Target, a bacterial PAAR domain-containing protein: MQQYTNEITPEIRESSSQEHYDEDFLASCDSKTREELEDFNKQVSRPLASIFRFAVVGSITRNGGVIRNASAGSPTGGYKMARVGDRVVYADGSEATIISGAGVARLMQGASAALVGSMLDNGEEIISTPQSSGRLVFREGDTFPKGFLTMPGSKH

Starting design, an 86-residue minibinder: NIKELLKKLKKAADKFKKKMEEFVANNADFEGDPDVKYTFEFAKKILKRLEKLIKKLEKDSDDKKLFKRAKILVAIIQHLLNLLFQ

Computed backbone of the complex, before any changes:
């Protein structure tokens, strides 16, 4: 089973630079509409700064823990998404709980979605996921949303 | 048929408004996803422009230039909604 990380590959960089409206469509627009569409294309084509793929059933931690169950997961890429509160299972039968996630960027029944980069209560990190398409994309100039990869009780 | 074109524009605007309300209801925290937030706000802006054009066409339904502009805005909103609903 292939595993994907948060690495920005050439394929992701190319697919994230798409223009949504071709020159013929833009030429058919009045000048105000054309300017707004050009601004939209510019905004959604800004250089990638980071990506975070959703953790799912089959995602792996650094020391070989695996997400075996997703309690309320919506599907992404054919897999059920995990969330904060879901368990990771190790080969020795021990378990750990996912404790950080996407925050308000993606909520699933009141708990934030788990990501590649989410932390567990045993100090481990989810490092890979078996699905490639479900991800959050942050571009230059974006800020992380409320609660993003924040450990419980880390308020100021 | 100008009357029929205006009716179709009004129907499209109502449909888009309902789709955007549906999106908010099912994605209450979309503001945390920058691409989704920006796309939604852009669709909202274009829908408001479409609604203003429809009001102008209700008063002066012979303006073929405004009908062309309105059709273009319908195409843009439909595309933006397709992006939001994947």
């Amino acid at each position: 089973m292939q595993q994907y990380t948060n690495e920005i590959t050439p394929e992701i960089r190319e697919s994230s630079s798409q223009e949504h409206y071709d020159e013929d469509f833009l030429a058919s627009c009045d000048s105000k509409t054309r300017e707004e569409l050009e601004d939209f294309n510019k905004q959604v084509s800004r250089p990638l700064a980071s990506i975070f793929r959703f953790a799912v059933v089959g995602s792996i931690t650094r020391n070989g823990g695996v997400i075996r169950n997703a309690s309320a997961g919506s599907p992404t890429g054919g897999y059920k998404m995990a969330r904060v509160g879901d368990r990771v299972v190790y080969a020795d039968g021990s378990e750990a709980t996912i404790i950080s996630g996407a925050g308000v960027a993606r909520l699933m029944q009141g708990a934030s979605a788990a990501l590649v980069g989410s932390m567990l209560d045993n100090g481990e990190e989810i490092i890979s996921t078996p699905q490639s398409s479900g991800r959050l994309v942050f571009r230059e100039g974006d800020t992380f949303p409320k609660g993003f990869l924040t450990m419980p009780g880390s308020k100021h | 048929n100008i009357k029929e074109l205006l009716k179709k524009l009004k129907k499209a605007a109502d449909k888009f408004k309902k789709k955007m309300e549906e999106f908010v209801a099912n994605n209450a925290d979309f503001e945390g996803d920058p691409d989704v937030k920006y796309t939604f706000e852009f669709a909202k802006k274009i829908l408001k422009r479409l609604e203003k054009l429809i009001k102008k066409l209700e008063k002066d339904s012979d303006d073929k230039k405004l009908f062309k502009r309105a059709k273009i805005l319908v195409a843009i909103i439909q595309h933006l909604l397709n992006l939001l609903f994947q």

The site centers on a helical stretch of the target, where F25, L37 and F40 form a hydrophobic surface beside H20 and Y21, bordered by the polar K32, T33 and E36. The binder lays its second and third helices across this surface, while the start of helix 2 and the loop before it reach toward the target's L107, R139 and D142. All structures and effects on binding here are computed predictions, plausible but not measured.

## Variant 1

G to W at position 32 and D to Q at position 35 together reduce predicted binding. The binder's W32, in the loop, finds no lasting partner. Its Q35, early in helix 2, meets the target's V44 but only hydrogen bonds to R139, where D35 forms a salt bridge. Losing that charge pairing may be the cost. The starting design remains the current lead.

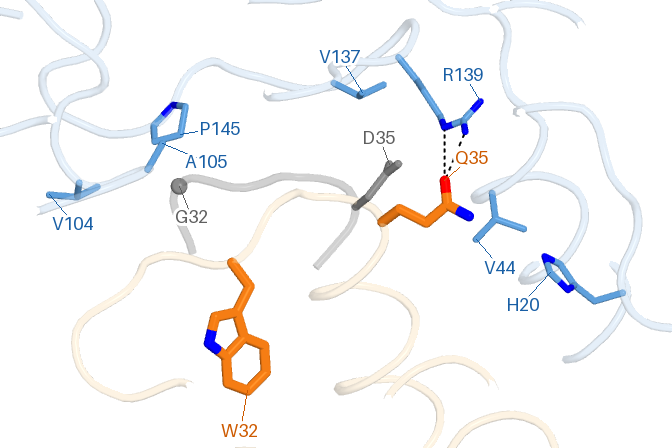
D to Q at position 35 and G to W at position 32 near target V44, V104 and R139, with old side chains gray, new ones orange and target residues blue. Each close-up shows one of several predicted models, with close polar atoms joined by dashes; the text goes by what most predictions agree on, which may be fewer bonds.

## Variant 2

With K to H at position 68, R to F at position 69 and I to D at position 76, predicted affinity decreases sharply, and no reliable complex emerges. All three lie in helix 3. The lead's K68 and R69 only graze the target, but its I76 nestles against target Y21, F25 and L37. A carboxylate is costly to bury among such side chains, making D76 the likeliest cause.

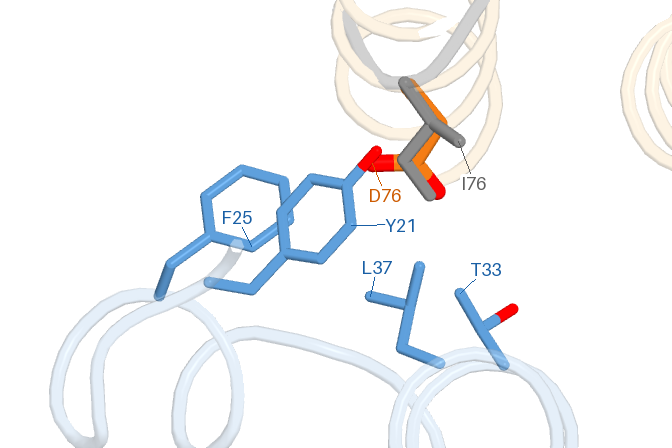
I to D at position 76, laid onto the lead's pose, with target Y21, F25 and L37.

## Variant 3

Changing D to G at position 33, D to M at position 35 and H to F at position 79 is expected to reduce affinity. The binder's G33 stays marginal, and M35 trades the salt bridge with target R139 for contact with Q43 and V44. In helix 3, F79 still lies against target H20 and Y21 but cannot hydrogen bond to H20. Either polar loss could matter.

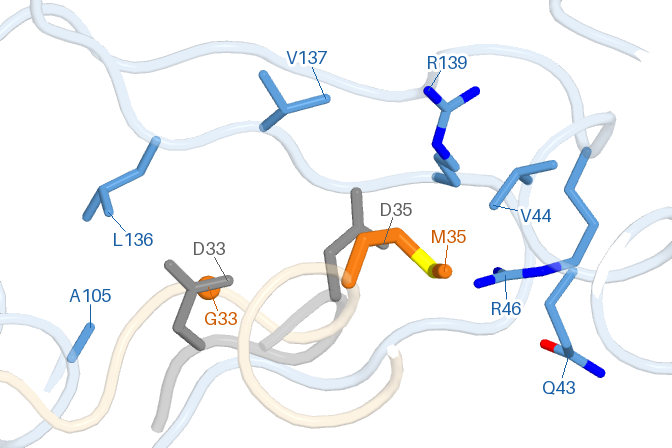
D to M at position 35 and D to G at position 33, with target Q43, V44, L136 and R139.

## Variant 4

F to R at position 42 and I to L at position 76 greatly reduce predicted binding, leaving the binder's placement uncertain. The lead's F42, in helix 2, covers target E36, L37 and F40. Arginine probably suits this largely nonpolar spot poorly, although the altered branching of L76 may also contribute.

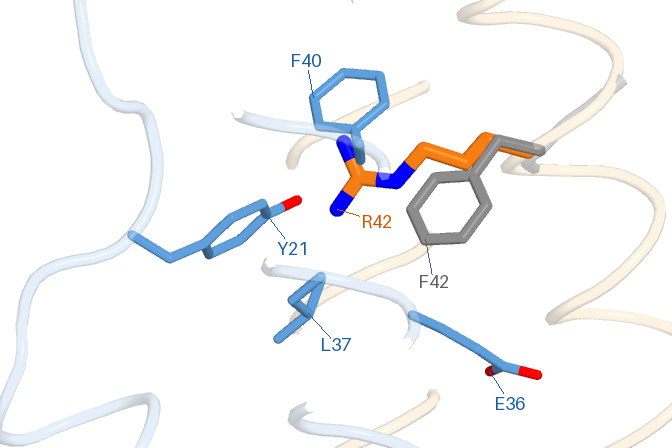
F to R at position 42, laid onto the lead's pose, with target E36, L37 and F40.

## Variant 5

The mutations are P to H at position 34, I to F at position 72 and H to Y at position 79, and predicted affinity decreases. The binder's H34 loses proline's fit against target F138 and only brushes D142, while Y79 lacks the hydrogen bond to H20. These losses apparently outweigh new backbone hydrogen bonds from the loop and the reach of F72 beyond target C29 to F25 and S28.

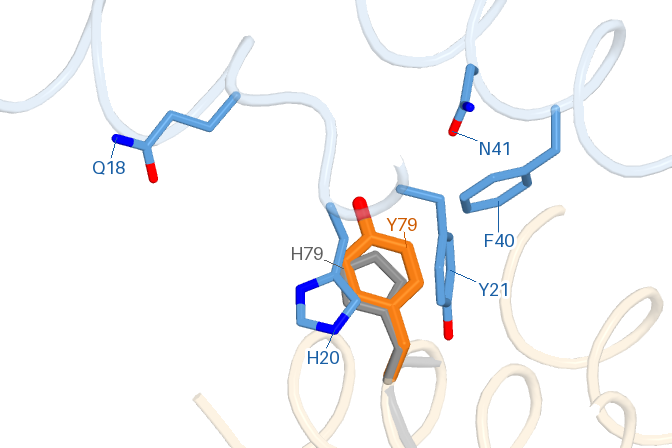
H to Y at position 79, with the old binder laid onto the new pose, near target H20 and Y21.

## Variant 6

D to N at position 29, D to R at position 35 and I to D at position 76 reduce predicted binding. The binder adopts a different pose. Its N29 leaves target L107, R35 abandons R139 for H20, Y21 and F40, and D76 moves to T33 and the like-charged D30. Plausibly, the original pose tolerates neither a positive charge beside R139 nor an acid on the hydrophobic surface.

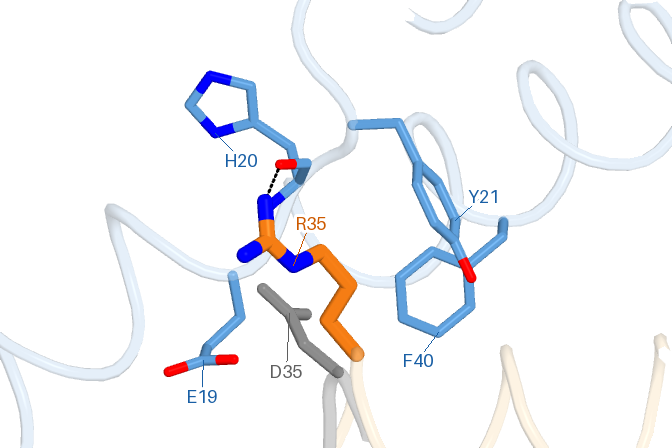
D to R at position 35, with the old binder laid onto the new pose, near target H20, Y21 and F40.

## Variant 7

Combining Y to K at position 38, R to D at position 49 and R to M at position 69 is expected to reduce affinity severely. No pose can be trusted, so the explanation rests on the lead. In its helix 2, Y38 lies against target F40 and Q43, while R49 hydrogen bonds to T33 and pairs with E36. The mutations put a charge beside F40 and probably turn attraction to E36 into repulsion.

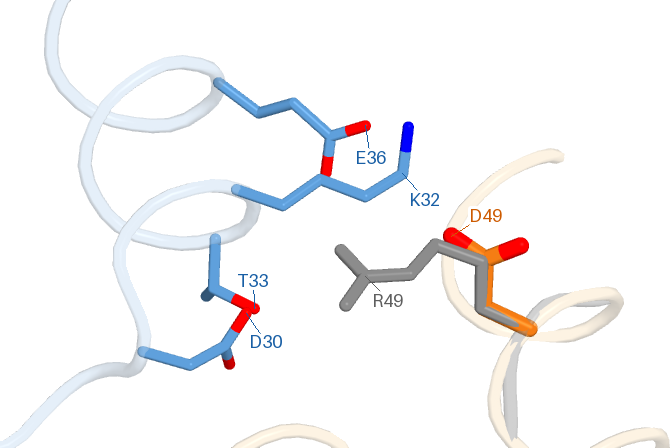
R to D at position 49, laid onto the lead's pose, with target K32, T33 and E36.

## Variant 8

With D to E at position 35 and F to L at position 42, predicted binding is improved. The longer E35 keeps the salt bridge to target R139, touches V137 and no longer sits close to the negative D142. The smaller L42 retains only target F40. Elsewhere, binder N27 and L73 gain contacts as K45, I72 and A75 lose some. Relieved repulsion or an easier fit could explain the gain. This variant becomes the current lead.

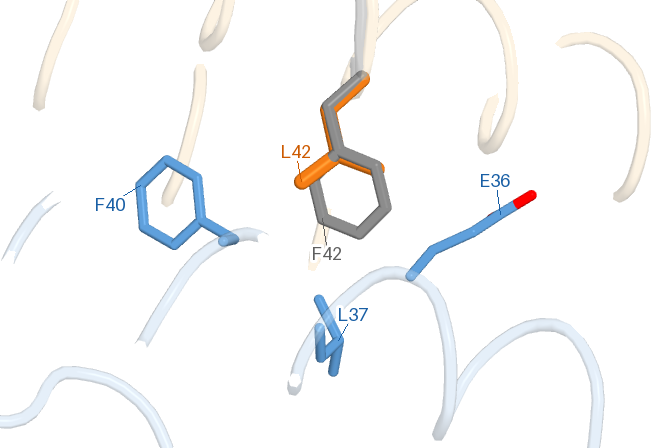
F to L at position 42, with the old binder laid onto the new pose, near target E36, L37 and F40.

## Variant 9

N to G at position 26, D to N at position 29 and K to A at position 45 leave predicted binding essentially unchanged. The binder's G26 loses a backbone hydrogen bond to target S74, but N29 holds L107 just as aspartate does, partly through its backbone. Position 45 only skims target E36 with either residue. These side chains seem to contribute little, and the lead stands.

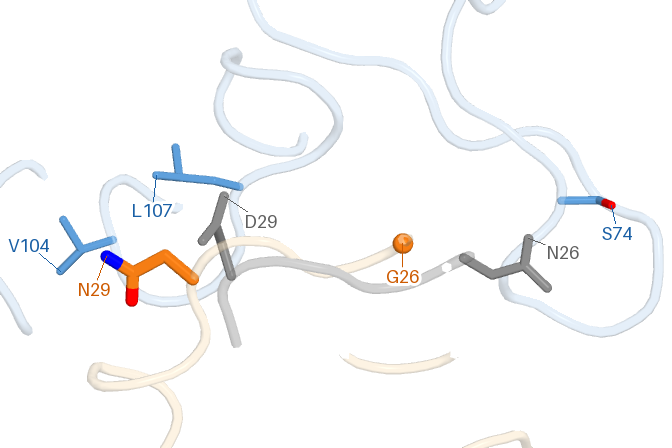
D to N at position 29 and N to G at position 26, with target S74 and L107.

## Variant 10

After G to Y at position 32, D to Q at position 33 and R to K at position 49, predicted affinity is about the same. The binder's Y32 swaps a backbone hydrogen bond to target V104 for packing, and Q33 swaps a salt bridge with R106 for a hydrogen bond to the backbone of A105. Its K49 preserves the bonds to target T33 and E36. The exchanges appear to balance, and none is carried forward.

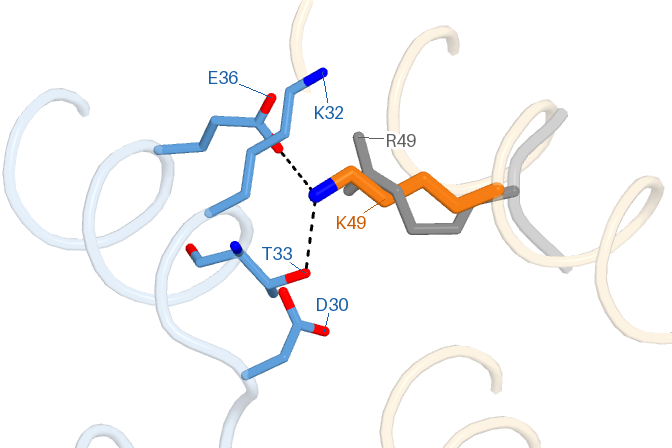
R to K at position 49, with target K32, T33 and E36.

## Variant 11

F to L at position 30 and L to Y at position 42 decrease predicted affinity. The binder's Y42 adds contact with target E36 and a hydrogen bond to D39, but L30 drifts from the target, and the loop's salt bridge to R106 disappears. The larger ring may shift the binder, or the loop may need F30 for support.

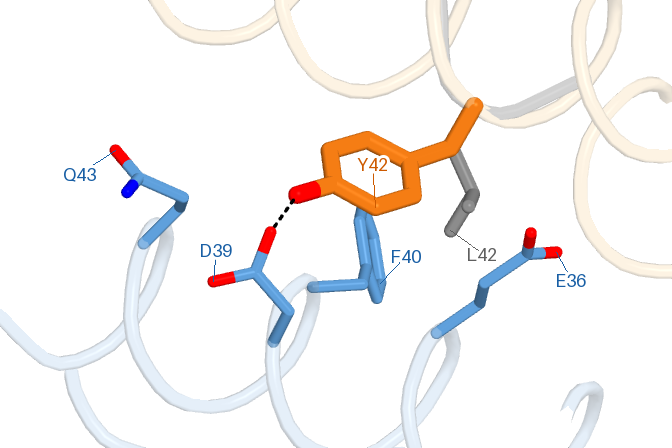
L to Y at position 42, with the old binder laid onto the new pose, near target E36, D39 and F40.

## Variant 12

With L to E at position 42, R to K at position 49 and L to R at position 83, predicted binding is greatly reduced. The binder's E42 places a charge against target F40 and near the like-charged E36. Its R83, late in helix 3, hydrogen bonds to target H20 but gives up F40. K49 still pairs with E36 and is tolerated in variant 10, so the other two mutations are the stronger suspects.

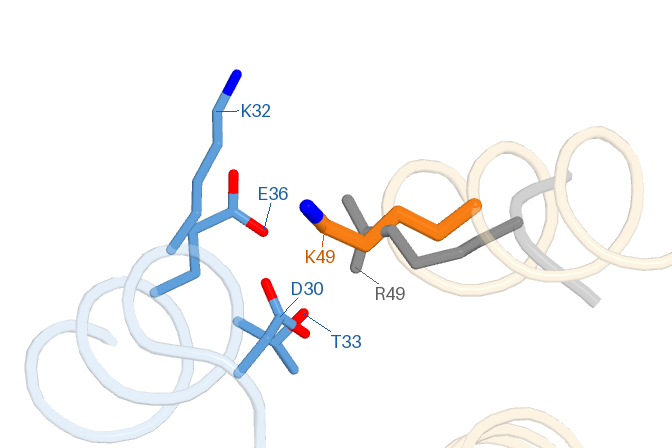
R to K at position 49, with target D30, T33 and E36.

## Variant 13

D to W at position 29, D to Q at position 33 and Y to L at position 38 are expected to enhance affinity. The binder's W29 leaves target L107 to lie against R106, a favorable kind of partner for an aromatic ring. Its Q33 again bonds to the backbone of A105, and L38 keeps contact with F40 and Q43 despite losing tyrosine's hydrogen bond. Since Q33 also appears in the neutral variant 10, W29 or L38 may matter more. All three enter the new lead.

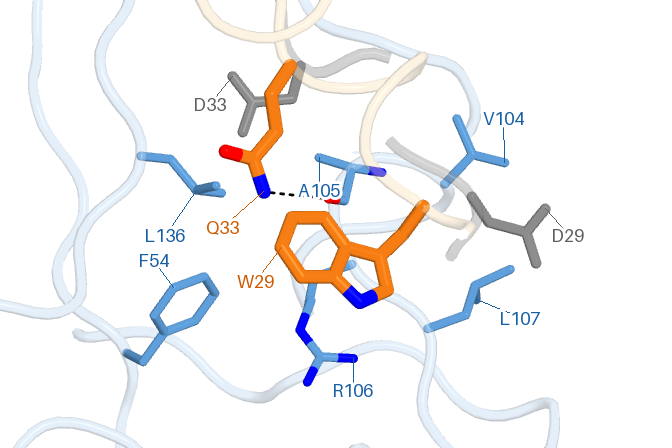
D to Q at position 33 and D to W at position 29, with target A105, R106, L107 and L136.

## Variant 14

R to K at position 49, R to D at position 69 and L to Q at position 80 make no clear difference to predicted binding. The binder's K49 pairs with target D30 instead of E36, and D69 makes no lasting contact. In helix 3, Q80 stays against target F40 and adds a hydrogen bond to Y21, but binder L38 and L83 slip off F40. Gains and losses may cancel, and the lead is retained.

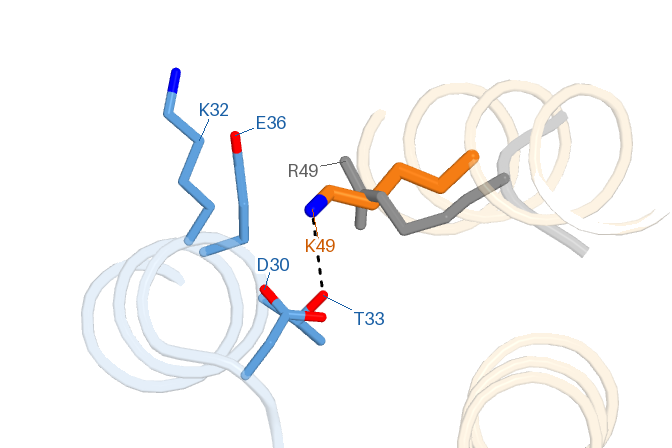
R to K at position 49, with target D30, T33 and E36.

## Variant 15

The mutations are G to F at position 32, L to W at position 42 and I to W at position 72, and predicted affinity falls steeply. The binder's F32 meets target V104, W42 adds L37 to its contact with F40, and W72 keeps F25 and S28. These contacts do not explain the drop. Crowding is possible, since binder L73 and L83 lose their hold on target T33 and H20.

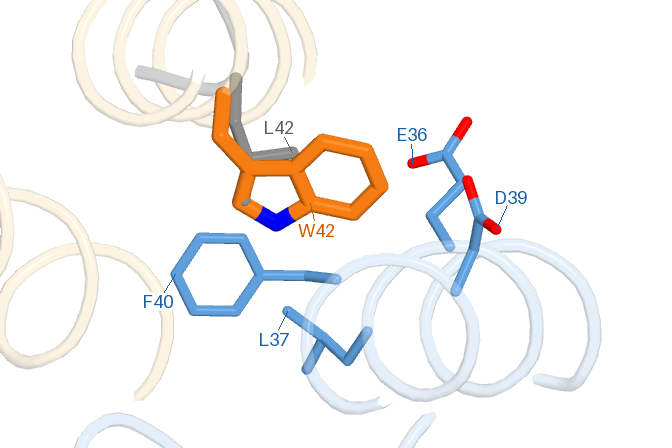
L to W at position 42, with target L37 and F40.

## Variant 16

With E to D at position 35, I to V at position 76 and L to Q at position 80, predicted affinity increases. The binder's D35 keeps the salt bridge to target R139, though it is again near D142. The smaller V76 touches target Y21 as well as F25 and L37, and Q80 hydrogen bonds to Y21 while staying against F40. Binder L42, K45 and A75 also gain contacts. Valine may let the helices settle more snugly, but no variant isolates it. All three mutations are kept.

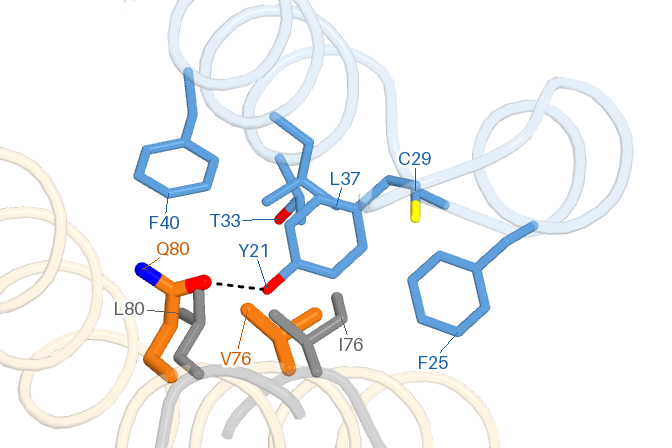
I to V at position 76 and L to Q at position 80, with target Y21, F25, L37 and F40.

## What the target favors

Variant 16 is the best design overall, with a confidently modelled interface and predicted binding far better than at the start. It carries W29, Q33, L38, L42, V76 and Q80, with position 35 back to its original aspartate.

Final sequence: NIKELLKKLKKAADKFKKKMEEFVANNAWFEGQPDVKLTFELAKKILKRLEKLIKKLEKDSDDKKLFKRAKILVAVIQHQLNLLFQ

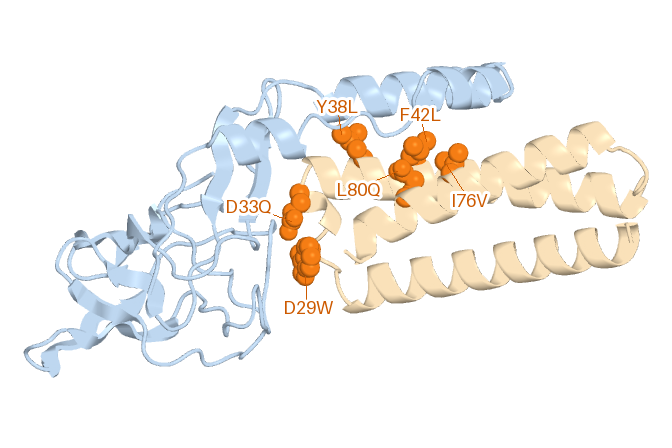
The whole final complex, with the target pale blue, the binder pale orange and side chains that differ from the start as orange spheres.

Because mutations always come in groups, each positional preference is an inference. The predictions favor modestly sized hydrophobic side chains over the target's Y21, F25, L37 and F40: leucine at binder positions 38, 42 and 83, isoleucine at 72 and valine at 76. Around this core they favor polar partners: H79 for target H20, Q80 for Y21, an acid at 35 for R139, and arginine or lysine at 49 for T33 and the acids beside it. At the edge, binder P34 rests against target F138, W29 against R106 and Q33 against A105.

The predictions disfavor charges at binder positions 38, 42, 76 and 83, loss of the acid at 35, an acid at 49, and phenylalanine or tyrosine at 79. Enlarging the side chain at 42 or 72 also accompanies weaker predicted binding, even when it adds contacts.